# A Minibinder for Henophidian Interleukin-1

The target is interleukin-1 from Henophidia.

Target sequence: MGDSQREEQPAQSDGNEVWAQGAIFKSRLWDVNQKSIYLQNNELIAGYLQAPNSALEEKIYWVRNHAFGQENFPVILSIRGGKNCLACSPGAWPELQLESVNIMDLYKDREASTRFTFFLTNKDGIWRFESAAHPGWYLCTSSKANEPIGLIKDPGSSHLVDFYFQPES

Starting binder: PSKALLRAILKMLQEHAALNRAKLARRRQARKEGGRTPKNERNVRESEDFAGFSKREIADVKRMLQ

Modelled complex:
Amino acid sequence: MGDSQREEQPAQSDGNEVWAQGAIFKSRLWDVNQKSIYLQNNELIAGYLQAPNSALEEKIYWVRNHAFGQENFPVILSIRGGKNCLACSPGAWPELQLESVNIMDLYKDREASTRFTFFLTNKDGIWRFESAAHPGWYLCTSSKANEPIGLIKDPGSSHLVDFYFQPES
Amino acid sequence: PSKALLRAILKMLQEHAALNRAKLARRRQARKEGGRTPKNERNVRESEDFAGFSKREIADVKRMLQ
């Protein structure tokens, strides 16, 4: 019997639900200009989705990263039920990447997960996602529709770093 | 983390927990009314098994707010 089953299915059975493994949350994420996120050519794109294309919206599956301490609220973000995670590339010019890796293999491994980790901030109901690997860099959308989402340090008027982030069933 | 941030996170986590409870209640009702068991019951059950972990996250945030 494989050991992965114990770590992916903790010993919760009849109401002891809160201790062995982090919760996976499902949420909508959209920028303050109302652009939604969809997948095109293996890239996450922010744009205006209208019926029938609203079904293309990617929902965000995320966990608290338990490999980090209690400071800042560290999270890992993904699509497709945790199978493709948002990552920040190394170097002086970090870029947002979408990697095929299971979110449940990351959330308790600090070294493997730092480049996948964002710190949440909130002001008046509006969220920002700061890269843990690259302090001062934030998840962003372009002011122009139908451009890839990315990372930016100084957004100016060309990029947005402010998002709505709401639970979804 | 600021108390304002922690309150925003707590609200978000509580909303997620409430939505998850409603989702589970609807699935139980559909099964009682003769609904079919989903083909991917294992995947659905695994998702539902992790839903209670939000109680731990909520408790952690409440503790930090004290």

All structures and outcomes described here are computed, so statements about binding are predictions and not measurements.

## The first helix

Trial 1 makes two swaps in the starting binder, M12V and H16L, and the pair is predicted to be strongly deleterious. In the parent, meaning the best design so far, Met12 lies against the target's Trp62, Trp127, Phe165 and Pro167, while His16, a helical turn along, meets the target's Phe25, Lys26 and Pro167. The variant cannot be placed reliably on the target. Valine has less reach than methionine and leucine lacks histidine's polar ring, but either could be responsible. Neither swap is kept.

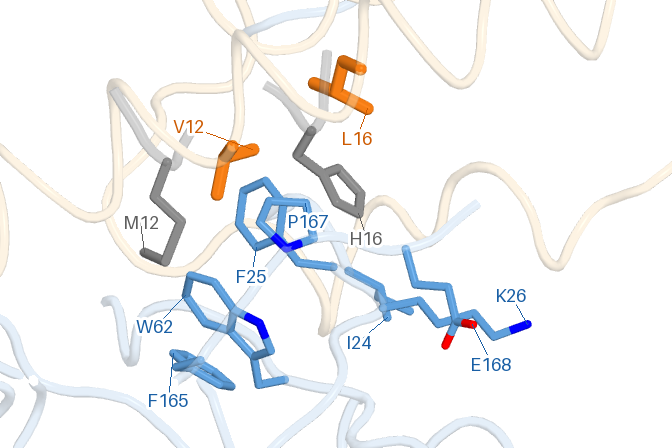
M12V and H16L on the parent's pose near target Phe25, Trp62, Phe165 and Pro167, with old side chains in gray, new ones in orange and target residues in blue. Only one of the repeated predictions is pictured each time, with dashes for its possible hydrogen bonds; a bond that most other predictions lack is treated as absent in the text.

Trial 2, K32A, is predicted to be deleterious and is set aside. Neither lysine nor alanine at this first-helix position holds a lasting contact with the target. The binder shifts, and its Leu19 picks up target Ser169, but the contacts do not explain the decline.

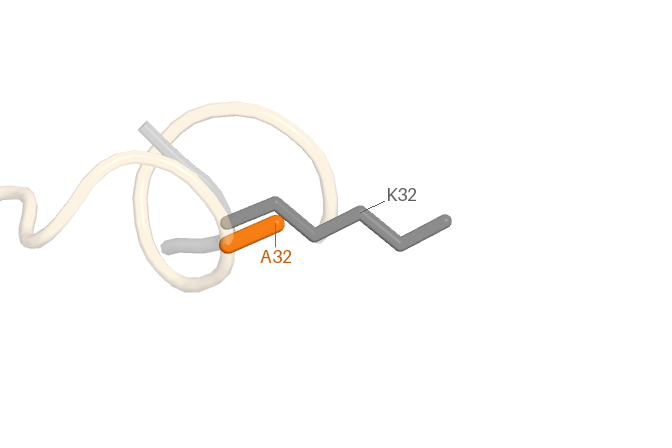
K32A, with the parent laid onto the new pose and no target residue near enough to draw.

In trial 3 the swap is M12D, and the prediction is strongly deleterious. No dependable bound arrangement emerges. Methionine offers a flexible, nonpolar chain to the target's aromatic cluster, whereas aspartate is short and charged. The likely cost is both lost packing and the removal of water from a carboxylate that has no partner there. The binder keeps Met12.

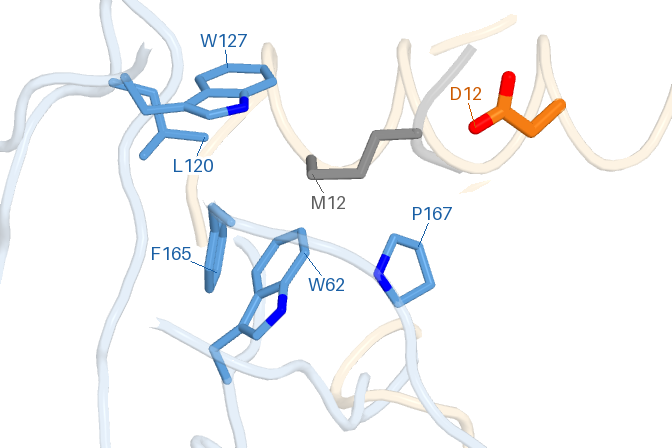
M12D on the parent's pose, among target Trp62, Leu120, Trp127, Phe165 and Pro167.

## The contacts at target Pro167 and Arg64

Trial 4 combines E15D with D49N and is predicted to be strongly deleterious, so both are dropped. Binder Asp15 still touches target Pro167, as the glutamate does, and position 49 on the second helix has no persistent contact in either form. The binder shifts, however, parting its Phe53 from target Gly22 and breaking the salt bridge from its Asp60 to target Arg64. Aspartate's poorer fit to a helix may contribute, though the swaps are not separated.

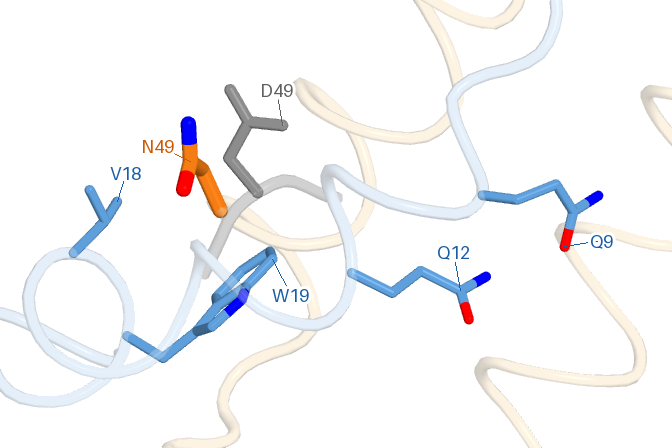
D49N, with target Gln9, Gln12, Val18 and Trp19.

L19T and E57Q, made together in trial 5, are also predicted to be strongly deleterious. The parent's Leu19 rests on target Pro167 and Glu168. Its Glu57 lies against target Phe25, forms a salt bridge with Arg64 and hydrogen-bonds to His66. The variant has no trustworthy placement and is discarded. Threonine offers less nonpolar surface and glutamine cannot supply the charge for an ion pair, so either loss may matter.

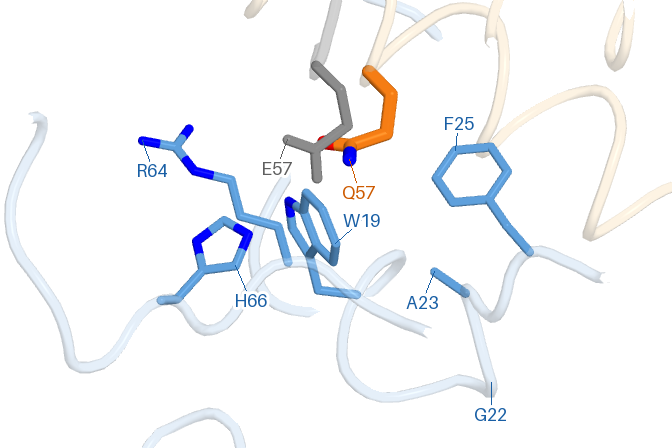
E57Q, with target Phe25, Arg64 and His66.

Trial 6 pairs L13M with D60E, for a strongly deleterious predicted effect. Binder Glu60 keeps the salt bridge to target Arg64 and adds a hydrogen bond to target Gln70. Binder Met13, though, gives up leucine's contact with target Phe25. As the pose shifts, binder Glu57 also leaves that ring and Phe53 leaves target Gly22, while binder Leu19 gains target Ser169. An extra polar contact apparently does not make up for the lost packing, and the parent stands.

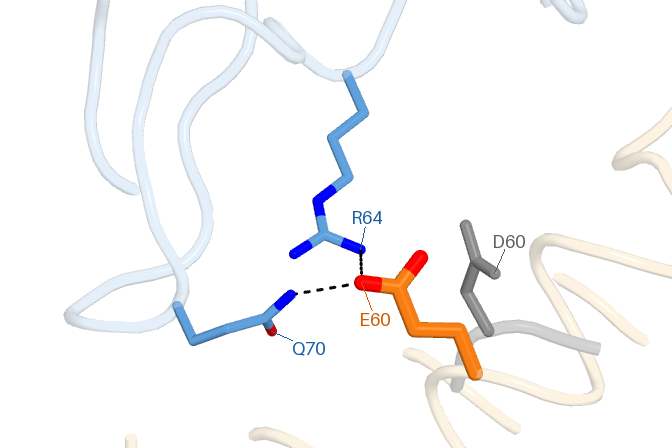
D60E, with target Arg64 and Gln70.

## The target strand from Leu120 to Asn122

Trial 7 introduces L5H, which is predicted to be strongly deleterious and is not retained. The parent's leucine sits against target Leu120 and Thr121. Histidine touches target Phe73, Thr121 and Asn122 and hydrogen-bonds to the Leu120 backbone. Locally this looks richer, but the binder moves: its Glu57 loses target Phe25 and His66, and its Phe53 loses target Gly22. Accommodating the ring may come at the expense of the second helix.

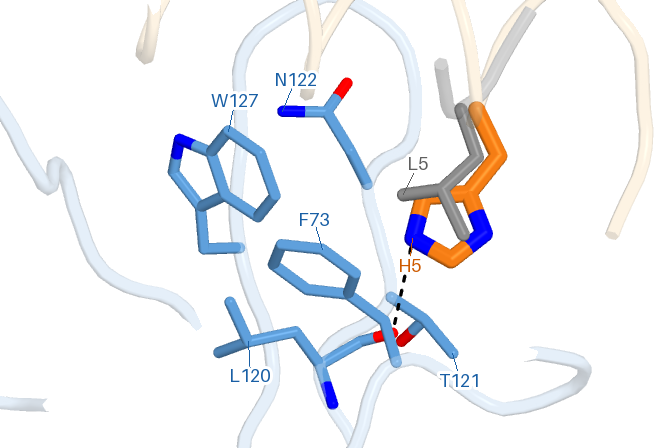
L5H, with target Phe73, Leu120, Thr121, Asn122 and Trp127.

## The surface around target Phe25 and Pro167

For trial 8, L13H with E15D, the prediction is strongly deleterious. The parent's Leu13 and Glu15 lean on target Phe25 and Pro167 respectively, and the variant finds no well-defined position. A more polar neighbor for the phenyl ring and a shorter chain beside the proline are both plausible causes. Neither swap goes forward.

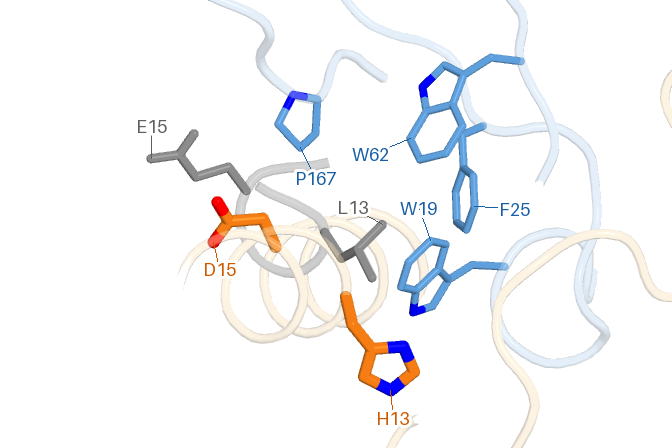
L13H and E15D, with target Trp19, Phe25, Trp62 and Pro167.

E15Y, alone in trial 9, is predicted to be strongly deleterious. Binder Glu15 touches target Pro167, and although aromatic rings often stack well on proline, the tyrosine variant yields no reliable complex. The site may prefer a flexible, helix-friendly chain to a rigid ring, but there are no new contacts to confirm this. Glutamate stays.

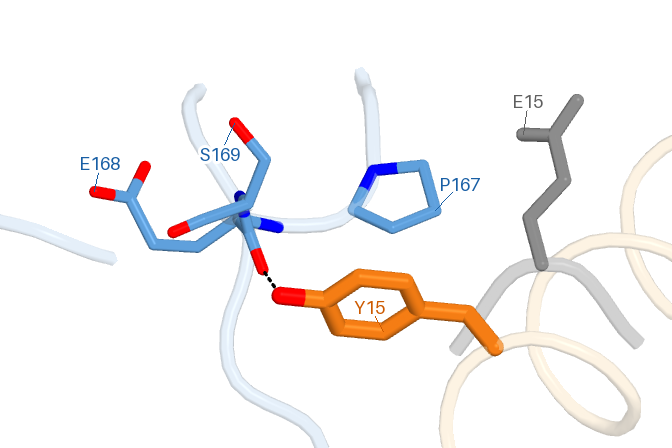
E15Y, with target Pro167, Glu168 and Ser169.

Trial 10 makes the swaps M12I and H16W, a strongly deleterious combination in the prediction. The parent's contacts with the target's aromatic cluster and Phe25 give way to an uncertain placement, and the pair is rejected. Isoleucine branches close to the backbone and tryptophan is much larger than histidine. As in trial 1, hydrophobicity seems insufficient without a suitable shape, though the blame cannot be divided.

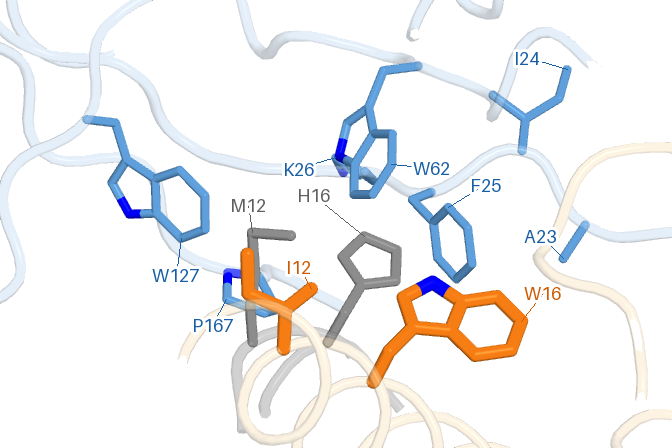
M12I and H16W, with target Phe25, Lys26, Trp62, Trp127 and Pro167.

## The edges of the interface

P1A and L19H make up trial 11 and are predicted to be strongly deleterious. The parent's Pro1, in the loop that opens the chain, touches target Glu71, and its Leu19 covers target Pro167 and Glu168. The variant has no convincing pose and is dropped. Both replacements of binder Leu19 are more polar, which hints at a nonpolar preference, but each comes with another swap.

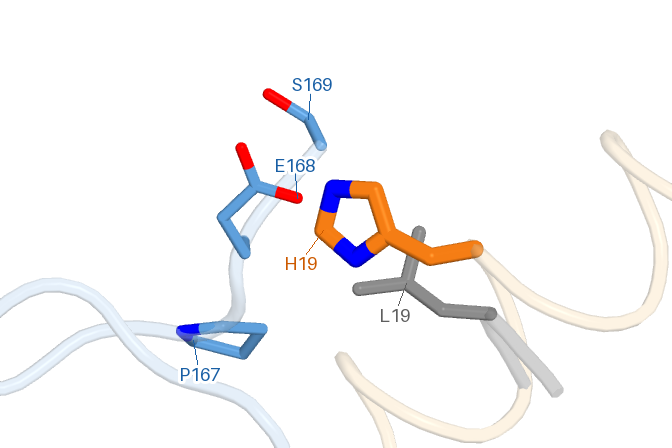
L19H, with target Pro167, Glu168 and Ser169.

Trial 12, E46H, gives a deleterious prediction and leaves the parent in place. Neither side chain at this second-helix position consistently reaches the target, yet the pose moves. Binder Leu5 and Leu6 gain target Phe73, and binder Phe50 gains target Trp19. In exchange, binder Phe53, Glu57 and Asp60 lose their contacts with target Gly22, Phe25 and Arg64, respectively. The new packing seems a poor trade for the old contacts, salt bridge included.

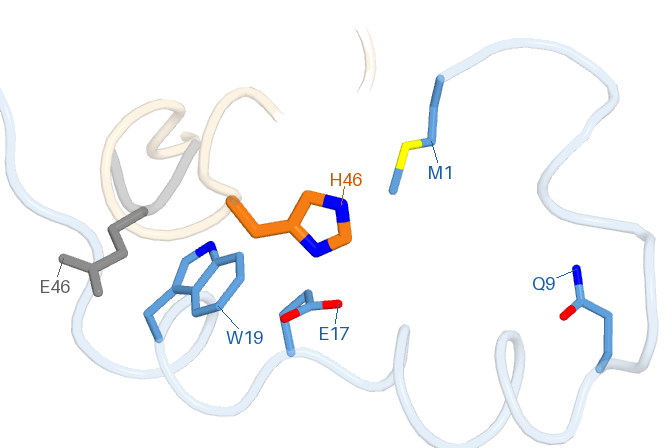
E46H, with target Met1, Gln9, Glu17 and Trp19.

The swap in trial 13, E15P, is predicted to be strongly deleterious. Binder Pro15 still meets target Pro167, but the binder as a whole adopts a different pose. Proline lacks the backbone NH that a helix uses for hydrogen bonding, so it probably distorts the stretch carrying binder Met12 and His16. The starting design remains the parent.

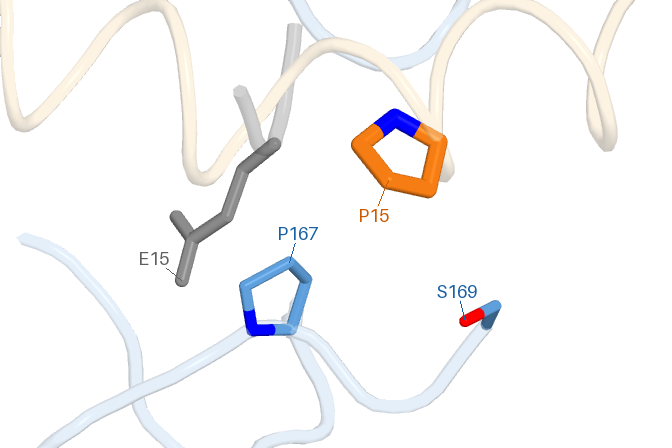
E15P, with the parent laid onto the new pose beside target Pro167 and Ser169.

## The first helix along the target's strands

Trial 14 combines L5N with A17Y and is predicted to be strongly beneficial. Both swaps enter the new parent. Where binder Leu5 offers only packing, Asn5 hydrogen-bonds to the backbone of target Leu120 and Asn122 while still touching Thr121. Binder position 17 makes no sustained contact as either alanine or tyrosine. The pose adjusts, bringing binder Phe53 onto target Phe25 and binder Val61 onto target Phe73, while binder Ala8, His16 and Phe53 release target Trp127, Lys26 and Gly22, respectively.

A small amide can both donate and accept hydrogen bonds, which suits an exposed strand backbone. Histidine also bonds to this strand in trial 7, but there the second helix loses contact with target Phe25, and here it gains some. Asn5 is thus an appealing explanation for the binder's improvement, although an indirect contribution from its Tyr17 cannot be excluded.

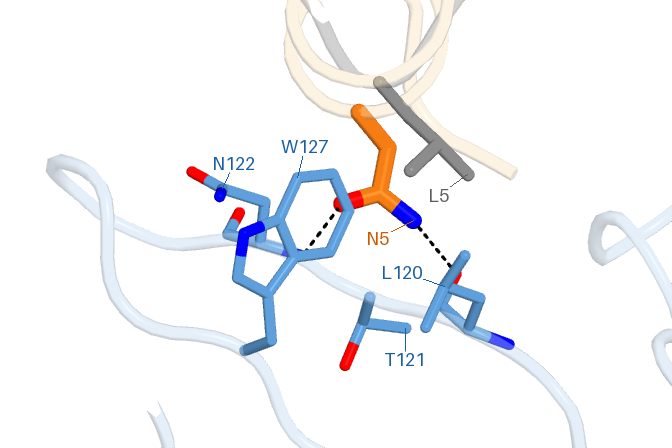
L5N, with target Leu120, Thr121, Asn122 and Trp127.

Against this parent, H16Y in trial 15 is predicted to be strongly deleterious. Binder His16 now hydrogen-bonds to target Ser27 as well as touching Phe25 and Pro167. Tyrosine retains the nonpolar neighbors but lacks the bond, and the binder sits differently. Histidine's compact, polar ring probably fits in a way the longer phenol cannot, a reading consistent with the earlier leucine and tryptophan variants. Histidine is kept.

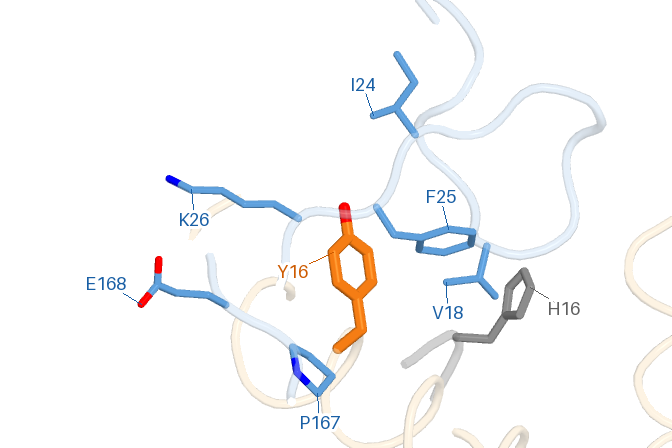
H16Y, with the parent laid onto the new pose near target Phe25, Lys26, Pro167 and Glu168.

Trial 16 tests M12K, and the predicted effect is strongly deleterious. The parent's methionine still nestles among target Trp62, Trp127, Phe165 and Pro167, whereas the lysine variant has no credible placement and is discarded. Lysine is long and unbranched like methionine, so its charge is the likely problem. Taken with M12D, this suggests that the cluster accepts neither sign of charge.

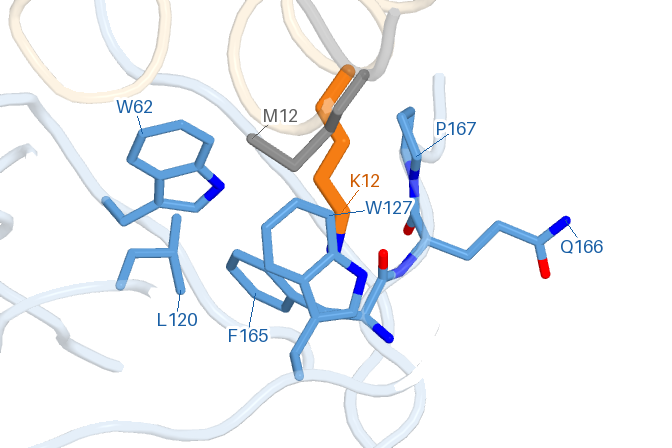
M12K on the parent's pose, among target Trp62, Trp127, Phe165 and Pro167.

## The second helix over target Phe25

S54V, in trial 17, is predicted to be beneficial and is carried forward. Serine and valine both touch target Phe25, but valine presents methyl groups to the ring in place of a hydroxyl. This better nonpolar match probably accounts for the gain. It comes even though binder Phe50 loses target Ala23 and Ile24, and binder Glu57 no longer presses against target Arg64, with which it keeps its salt bridge.

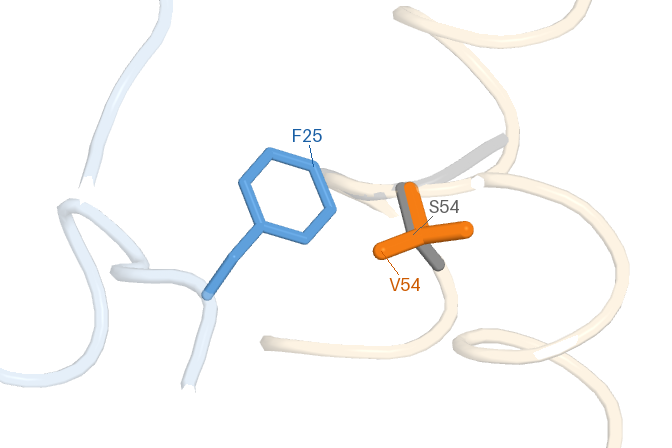
S54V, with target Phe25.

Trial 18 joins D49E to F50M and is predicted to be neutral, so the parent is unchanged. Binder Glu49 just grazes target Gly22, where aspartate has no stable contact. Binder Met50 preserves phenylalanine's contact with target Phe25, adds Gly22, Ala23 and Ile24, and forms a main-chain hydrogen bond with the Gly22 backbone. As the previous trial also suggests, wider contact with this part of the target need not improve predicted binding.

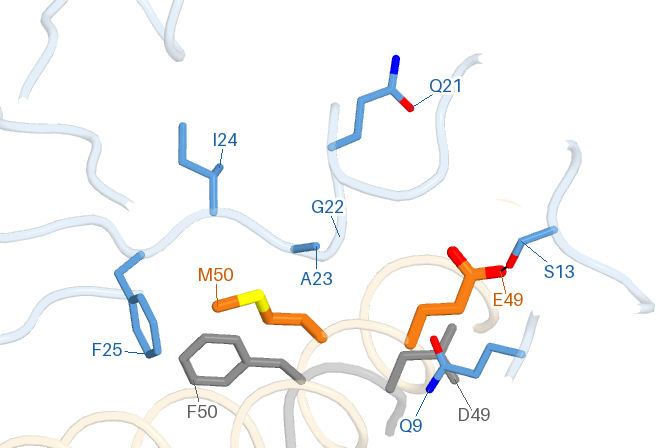
D49E and F50M, with target Gln21, Gly22, Ala23, Ile24 and Phe25.

## The flanks of the aromatic cluster

In trial 19, A8V and E15R together have a neutral predicted effect and are not adopted. Binder Val8 keeps alanine's contact with target Asn122 and also reaches Trp127. Binder Arg15 lies against target Pro167 as glutamate does. Tolerance of a reversed charge suggests that a long, flexible chain matters more here than its sign, although opposing effects of the two swaps could cancel.

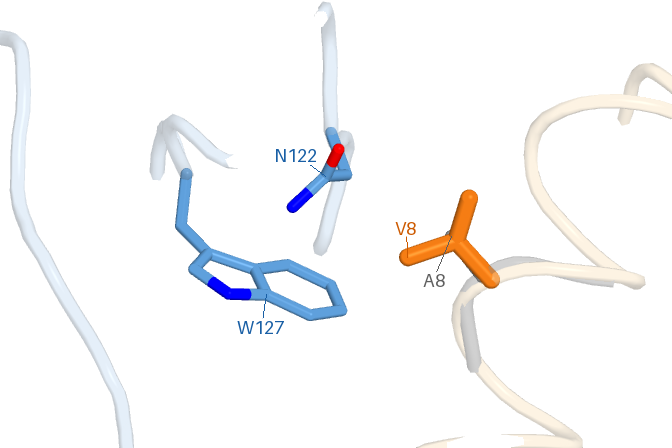
A8V, with target Asn122 and Trp127.

## The interface as a whole

The best design is that of trial 17. It carries L5N, A17Y and S54V, a set predicted to be strongly beneficial relative to the start.

Final binder: PSKANLRAILKMLQEHYALNRAKLARRRQARKEGGRTPKNERNVRESEDFAGFVKREIADVKRMLQ

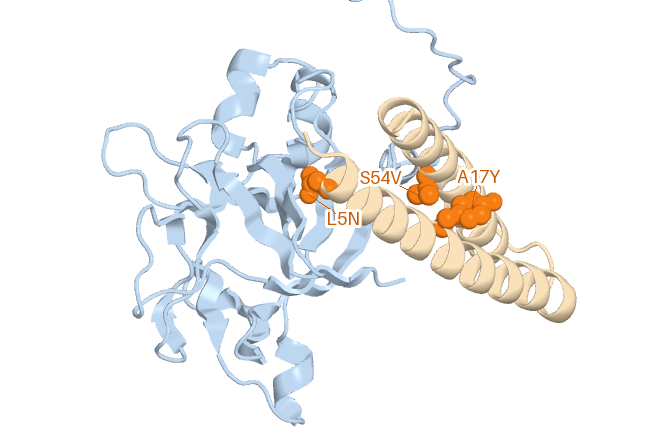
The whole final complex, with the target in pale blue, the binder in pale orange and the side chains changed by L5N, A17Y and S54V as orange spheres.

On the binder's first helix, the predictions favor a flexible, uncharged Met12 in the cluster formed by target Trp62, Trp127, Phe165 and Pro167, and a compact His16 that touches target Phe25 and Pro167 while bonding to Ser27. They favor a small amide at position 5 facing the backbone of target Leu120 and Asn122, though this is seen only alongside binder Tyr17. Position 15 appears to suit a long, helix-compatible chain. The case for leucine at binder positions 13 and 19 rests on paired swaps.

On the second helix, they favor nonpolar cover for target Phe25, supplied by binder Phe50, Phe53 and Val54, with the clearest evidence for valine. The binder's acidic Glu57 and Asp60 pair with target Arg64, and Glu57 also bonds to target His66, although neither acid is tested alone.

The predictions disfavor charge at binder position 12, tyrosine at 15 or 16, proline at 15 and histidine at 5. They also disfavor swaps that add a local contact while drawing the second helix away from target Phe25 or Arg64.